The target is a bacterial D-isomer specific 2-hydroxyacid dehydrogenase NAD-binding domain-containing protein.

Target sequence: MWINNCPPLAKDRNITILGLGALGAASARSLSQIGFKVSGWSNSSKDIENVTTYHKKSDLKKVLNSAQILILLLPDTPKTQNIINTHTLAYLPEGSFLINPGRGSLIDDDALITALLSGQVAGACLDVFRTEPLPKDHPFWNISSVTVTPHIASGTRAVTASKMLVENIIRGEKGLPFLNLVDRKAGY

Starting minibinder: SDDYTEEELDEIIFEIAMDAAYYFAQKLKEKDRKKALKILMDIAESGKLDKDKFIEYYKFVEEHKNQ

Predicted complex (target, then binder):
């Protein structure tokens, strides 16, 4: 009696994943199963069921143009440094959302801050930074559309991180300041 | 160069899924957003990428995003 349907909503929830290594491919498969339309871009050809994949540098603009949600899972290499910058951010749909659980070096921070303040990017969930821990005076702490989530592997951290994310969602709905994550290094 | 254990992959993927789900809740009007966030809290308590619960969430979101 289980009906193997994707919800009809998948066509309006476009995710682009940059980086289709082990984590990127697994993310693409899992996200497509829960109702997202998933595209992926990587440095080599990939074949992932129910995921449209691209691998040419010339495809990068096209794959970003449809990214309502952009997920960064590229490795840290000289070719990937600042791949998210003023120019590539301008390719995104207005009001897109950025999730970076991968590497802080992928993002030009000043470019992202500008895009967040202008509304080109509606919000970001950032687990990684160029300097870790994120300095207390970094502008990301004071941009309401940015969620800073510590992402330290092992144990029950996924459950703990999810509870903190939900709490910040609730605090945002009440007009309360988000929890500062500066002092959470030892909890993960 | 970063190899993930299966547990680490599941944790990261679950967090990504929750982040994406939160983005769509923000598009709802306050009353419906509160209900969507309650569904997300239930998913967060489980800590698992439960396809049926996410489908229920996204059906709720789609039914209410044009109200």
């Amino acid at each position: 009696m289980w009906i193997n349907n994707c919800p009809p909503l998948a066509k309006d929830r476009n995710i682009t994943i940059l980086g289709l290594g082990a984590l990127g491919a697994a993310s693409a498969r899992s996200l497509s199963q829960i109702g997202f339309k998933v595209s992926g871009w990587s440095n080599s050809s990939k074949d992932i069921e129910n995921v449209t994949t691209y691998h040419k540098k010339s495809d990068l603009k096209k794959v970003l143009n449809s990214a309502q949600i952009l997920i960064l899972l590229l490795p840290d290499t000289p070719k990937t440094q600042n791949i998210i910058n003023t120019h590539t951010l301008a390719y995104l749909p207005e009001g897109s959302f950025l999730i970076n659980p991968g590497r802080g070096s992928l993002i030009d921070d000043d470019a992202l801050i500008t895009a967040l303040l202008s509304g080109q990017v509606a919000g970001a969930c950032l687990d990684v930074f160029r300097t870790e821990p994120l300095p207390k005076d970094h502008p990301f702490w004071n941009i309401s559309s940015v969620t800073v989530t510590p992402h330290i592997a092992s144990g029950t951290r996924a459950v703990t991180a999810s509870k903190m994310l939900v709490e910040n969602i609730i605090r945002g709905e009440k007009g309360l300041p988000f929890l500062n994550l500066v002092d959470r290094k030892a909890g993960y | 160069s970063d190899d993930y254990t299966e547990e680490e992959l599941d944790e990261i993927i679950f967090e990504i899924a929750m982040d994406a789900a939160y983005y769509f809740a923000q598009k709802l009007k306050e009353k419906d957003r509160k209900k969507a966030l309650k569904i997300l809290m239930d998913i967060a308590e489980s800590g698992k990428l439960d396809k049926d619960k996410f489908i229920e969430y996204y059906k709720f979101v789609e039914e209410h995003k044009n109200q």

All structures and binding effects here are computed estimates that would still need confirming by experiment.

Trial 1 applies E8L/F54W to the starting binder. E8, in helix 1, has no steady target contact, while F54, in helix 3, packs against target I34. The variant scores far below the start. No reliable binding pose emerges, so contacts cannot show which substitution is responsible.

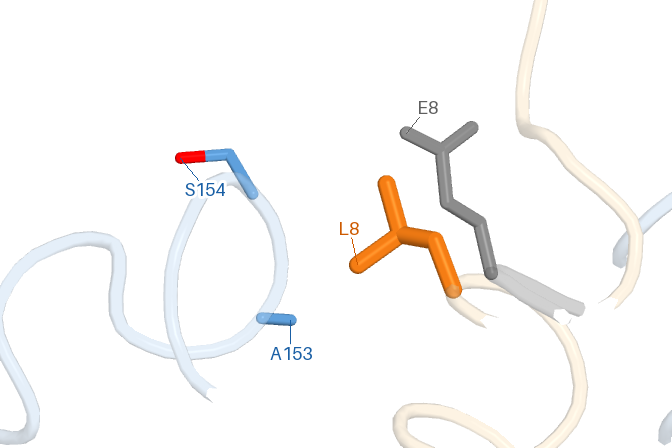
E8L near target A153 and S154, with the old side chain gray, the new one orange and target residues blue. Throughout, dashed lines are the polar contacts of just the one model drawn; the text follows the consensus of the predictions, so the two can differ.

Trial 2 tests R33N/K59Y. Binder R33, in helix 2, packs and forms a salt bridge with target E173; K59 has no stable partner. This pair underperforms the start by a wide margin in silico. N33 loses contact, Y59 only grazes target P7, and the pose shifts, separating binder Y22 from target I169. The lost charge pair may contribute.

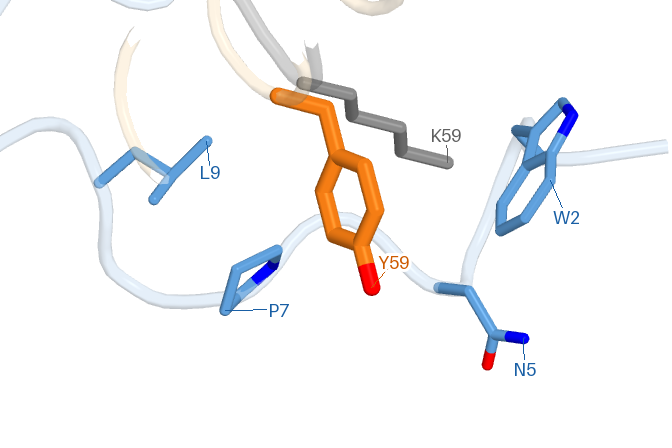
K59Y with target W2, N5, P7 and L9.

Trial 3 makes I12Q/D19S in helix 1. I12 rests on target L23, and D19 on target I99 and C125, close to the like-charged D127. The result scores about level with the start, which remains the current lead. Both new residues keep the old packing. Any relief from removing the charge may be small, or offset by the polar glutamine.

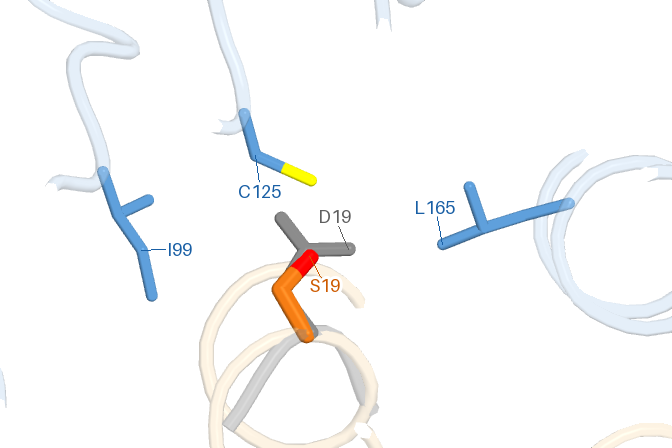
D19S with target I99, C125 and L165.

Trial 4 introduces Y23H/E45V. Binder Y23 packs against target I69 and F97 and hydrogen-bonds to the G95 backbone; binder E45 forms a salt bridge with target K163. In silico, the variant underperforms the current lead. H23 keeps the packing without the hydrogen bond, and V45 loses contact. A more polar ring on hydrophobic residues and the missing salt bridge are both plausible costs.

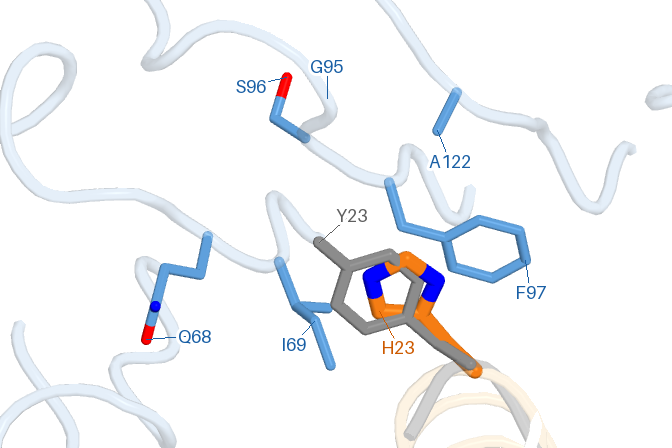
Y23H with target I69, G95, F97 and neighbors.

Trial 5 is D2Y/M41Y. Binder D2, in the N-terminal loop, pairs with target R103, and M41, in helix 2, lies on target V166. The design scores roughly even with the current lead and is set aside. Neither tyrosine finds a steady partner, and binder A44 leaves target S162, so these contacts appear dispensable at this stage.

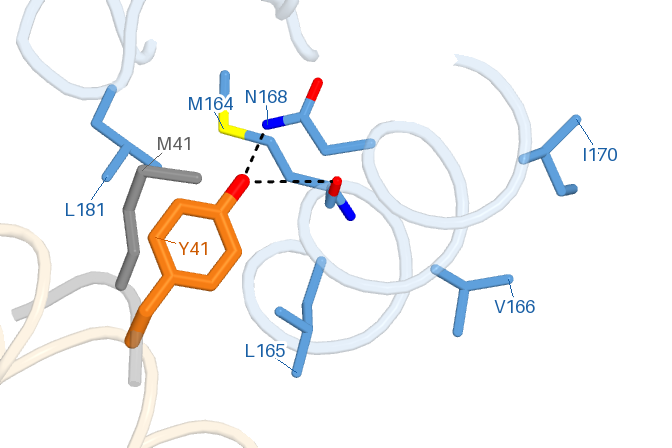
M41Y with target L165, V166, I170 and neighbors.

Trial 6 combines L9V/Y23F. Binder L9 touches target L23, while Y23 has its contacts with target I69, F97 and G95. This design scores above the start and becomes the current lead. V9 and F23 retain the packing, although the G95 hydrogen bond disappears. That bond seems unnecessary, and a nonpolar ring may suit the hydrophobic patch, though L9V could share the credit.

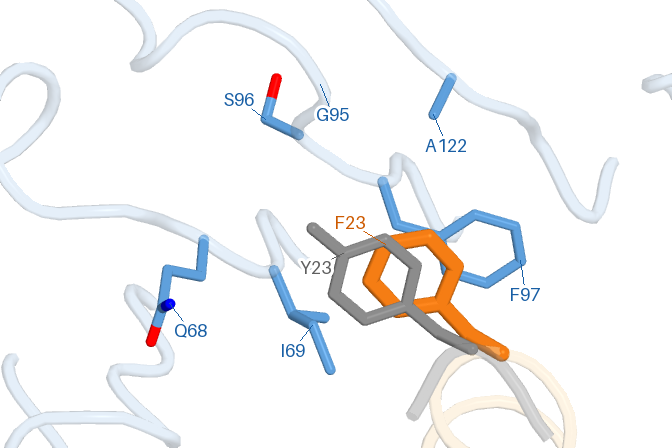
Y23F with target I69, G95, F97 and neighbors.

Trial 7 tries E8D/F23L, replacing the binder's unengaged E8 and the ring on target I69 and F97. The pair scores far below the current lead. The leucine contacts target F97, I99, G123 and C125 but not I69, D8 skims target S154, and binder V9 leaves target L23. Leucine may fill the site less well than a ring, and aspartate, a poor helix former, may unsettle helix 1.

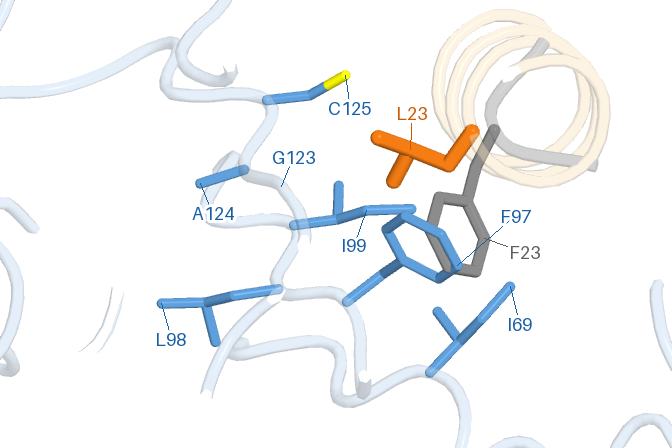
F23L with target I69, F97, I99, G123 and C125.

Trial 8 makes E15Y/D19S. In the current lead, E15 only brushes target A161, and D19 packs against target I99 and C125. The variant outperforms that lead in silico, and both substitutions are kept. Y15 packs against target P101, D127, T149, A153 and L165 and hydrogen-bonds to T149. S19 keeps its partners, and binder I12 gains target P101, A153 and S154. Since D19S brought no gain alongside I12Q, the likelier driver is tyrosine filling a pocket that glutamate left unused.

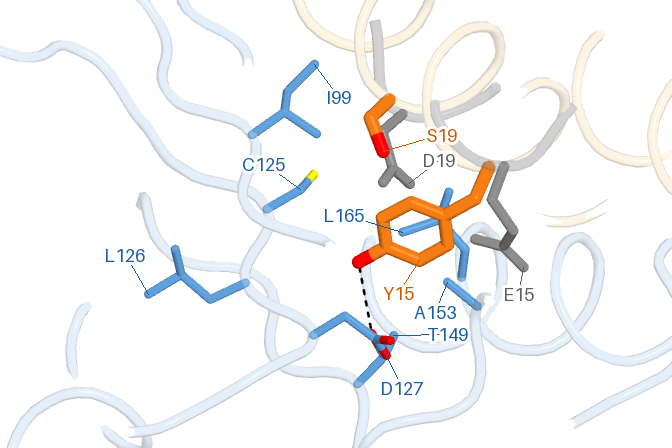
E15Y/D19S with target I99, C125, D127, T149, A153 and L165.

Trial 9 tests I13R/Y15F. Binder I13 lies against target A26, S27 and S30, and Y15 occupies the pocket by target T149. Together they score below the current lead. The arginine hydrogen-bonds to target S30, but F15 loses both the T149 hydrogen bond and the A153 contact. The tyrosine hydroxyl may matter, or a long charged residue may fit poorly against the target helix.

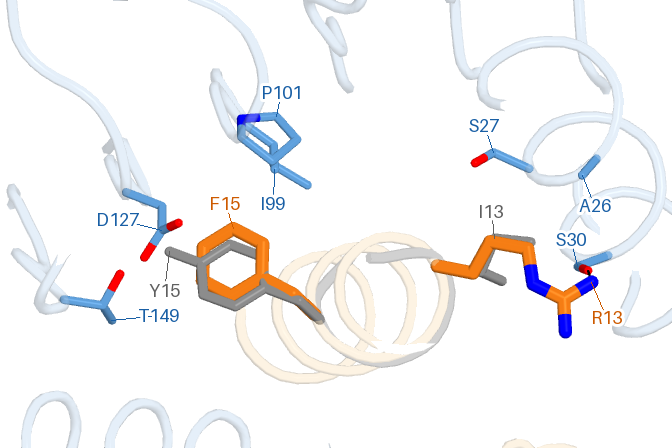
I13R/Y15F with target A26, S27, S30, P101, D127 and T149.

Trial 10 pairs I13E/F14S. I13 has those same partners, and binder F14 rests on target S162. The design underperforms the current lead in silico. E13 and S14 hydrogen-bond to target S30 and S162 respectively, but these bonds probably do not repay the loss of nonpolar packing.

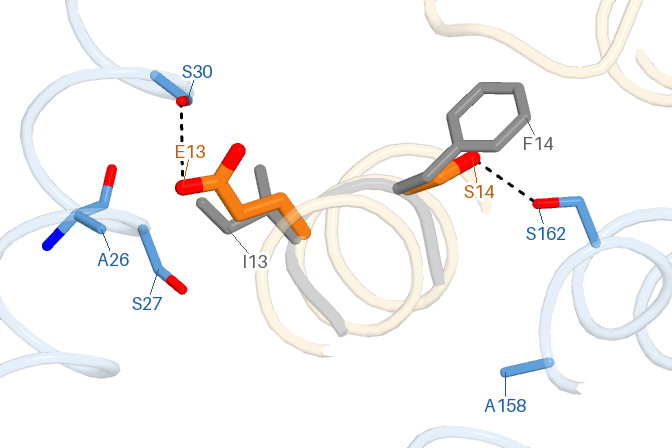
I13E/F14S with target A26, S27, S30, A158 and S162.

Trial 11 introduces E11Q/K51F. Binder E11 packs against target R157 and A158, and K51, in helix 3, against target Q33 and I34. Scoring above the current lead, this variant takes its place. Q11 contacts target T156 and A158 and hydrogen-bonds to the G155 backbone, while F51 adds target S30 to the lysine's partners. Phenylalanine plausibly covers the hydrophobic I34 better, although either substitution could be responsible.

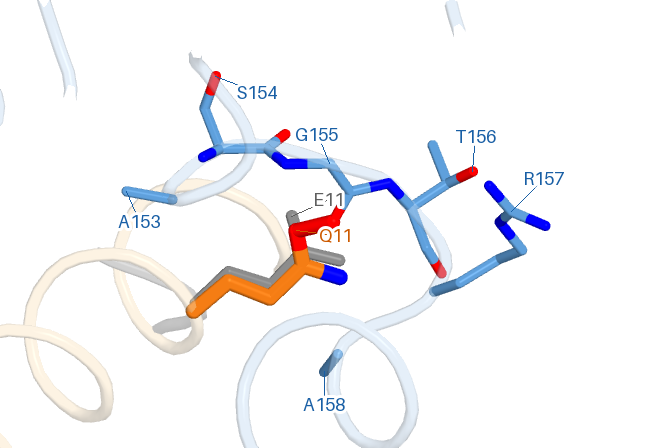
E11Q with target G155, T156, R157, A158 and neighbors.

Trial 12 changes helix 2 with M41L/A44L. M41 touches target K163 and V166, and A44 touches target S162. The variant scores below the current lead. L41 contacts target V166 and I170, and L44 spreads over S162, K163 and V166, but binder I12 loses its packing and backbone hydrogen bond with target A153. Extra bulk here may nudge helix 1 out of position.

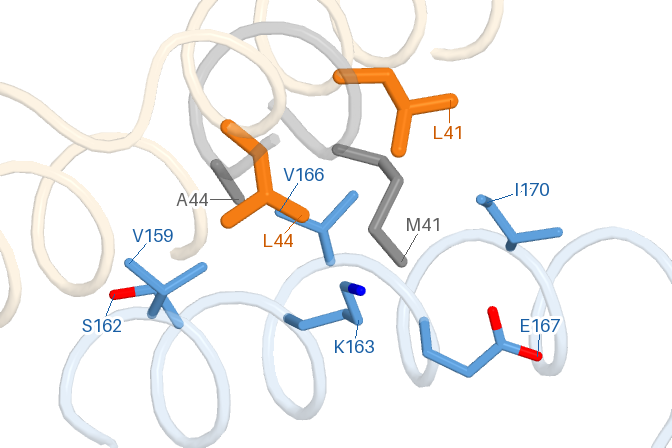
M41L/A44L with target S162, K163, V166 and I170.

Trial 13 applies Y4L/V9L/Y58S. Binder Y4 and V9 both touch target L23, and Y58 covers target R13, I34 and F36. In silico, the trio underperforms the current lead. Both leucines keep the contact with target L23. S58 touches target L9 and hydrogen-bonds to the I34 backbone but leaves R13 and F36. Serine may be too short to cover this loop, though the other substitutions are not ruled out.

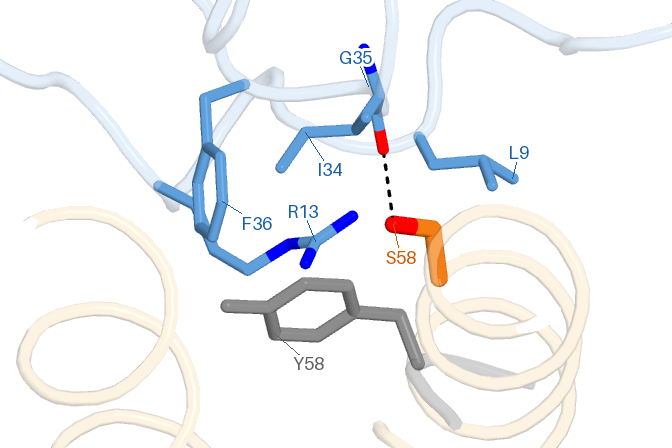
Y58S with target L9, R13, I34, G35 and F36.

Trial 14 is K27L/M41E. Binder K27 lightly touches target Q68, and M41 packs against target K163 and V166. This combination scores below the current lead. L27 finds no steady partner, E41 lies on target V166 and I170, and binder E45 loses its packing against target K163. A carboxylate on nonpolar side chains is a likely penalty.

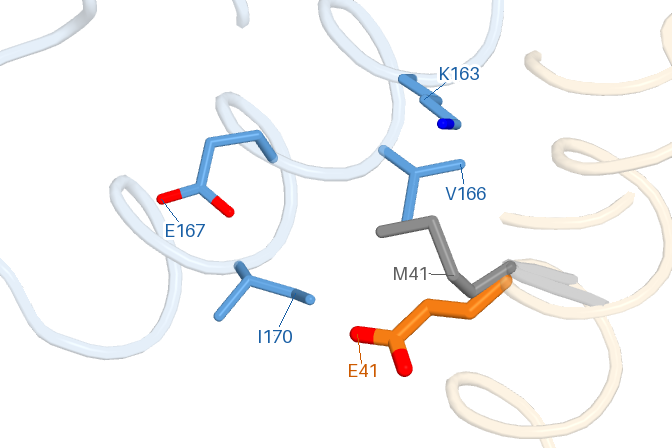
M41E with target K163, V166, E167 and I170.

Trial 15 makes I13V/K27Q/Y58K. Binder I13 rests on target A26 and S27, K27 grazes target Q68, and Y58 covers target R13, I34 and F36. The design outperforms the current lead in silico and replaces it. V13 keeps the same partners, and Q27 brushes target A10 and R13. K58 packs along target G35 and F36 and hydrogen-bonds to the G35 backbone, while binder F23 gains target I99, G123 and A124. Unlike serine, lysine seems long enough to both bond to the loop and cover F36, but no substitution is isolated.

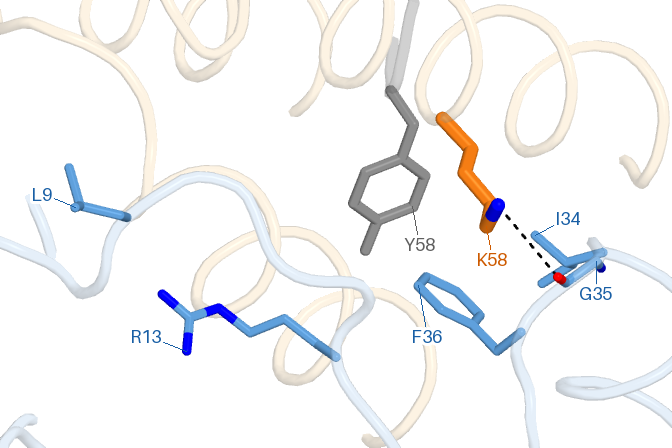
Y58K with target L9, R13, I34, G35 and F36.

Trial 16 tests S19D/F24W/N66L. Binder S19 sits on target I99 and C125, F24 on target R13 and F36, and N66 has no steady contact. The variant scores below the current lead. D19 adds target L165, W24 keeps the same partners, and L66 stays unengaged. The contacts do not explain the drop, though a charge on hydrophobic residues may contribute.

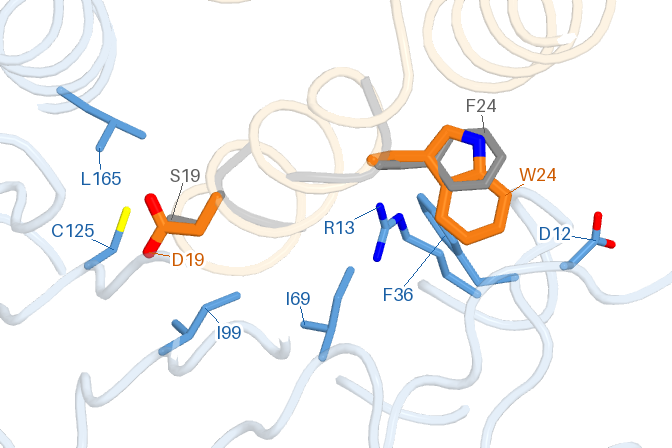
S19D/F24W with target R13, F36, I99, C125 and L165.

The best design is the one from trial 15. It carries L9V/E11Q/I13V/E15Y/D19S/Y23F/K27Q/K51F/Y58K and scores far above the start, with a confidently predicted interface.

Final sequence: SDDYTEEEVDQIVFYIAMSAAYFFAQQLKEKDRKKALKILMDIAESGKLDFDKFIEYKKFVEEHKNQ

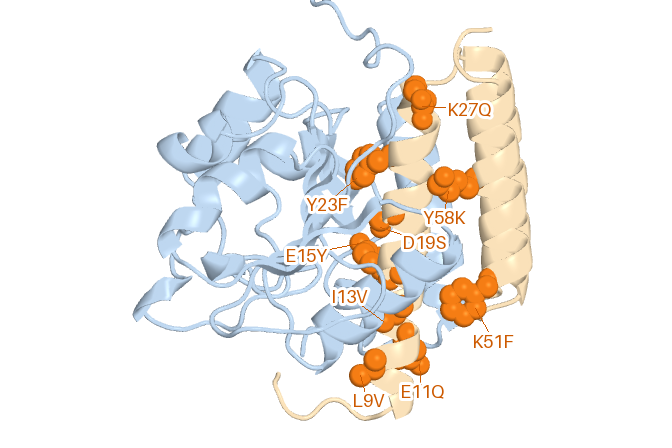
The final complex, with the target pale blue, the binder pale orange and side chains that differ from the start as orange spheres.

The predictions favor a largely hydrophobic helix 1 as the center of the interface. Binder position 15 suits tyrosine, which packs by target P101 and L165 and hydrogen-bonds to T149. Position 23 suits phenylalanine against target I69, F97 and I99. Between them, I16 covers target I71, L73 and P101, and a small neutral residue fits at 19. Position 13 favors a compact nonpolar side chain against target A26 and S27, with I12, F14 and F24 extending the packing.

On the flanks, the favored design keeps M41, a small A44 and the E45 salt bridge to target K163, and places phenylalanine at 51 over target I34 and lysine at 58 along G35 and F36. Variants predicted to bind less well put charge at 13 or 41, leucine at 44, histidine or leucine at 23, or serine at 14 or 58, or replace E8 or R33. Because substitutions came in groups, these preferences remain inferences.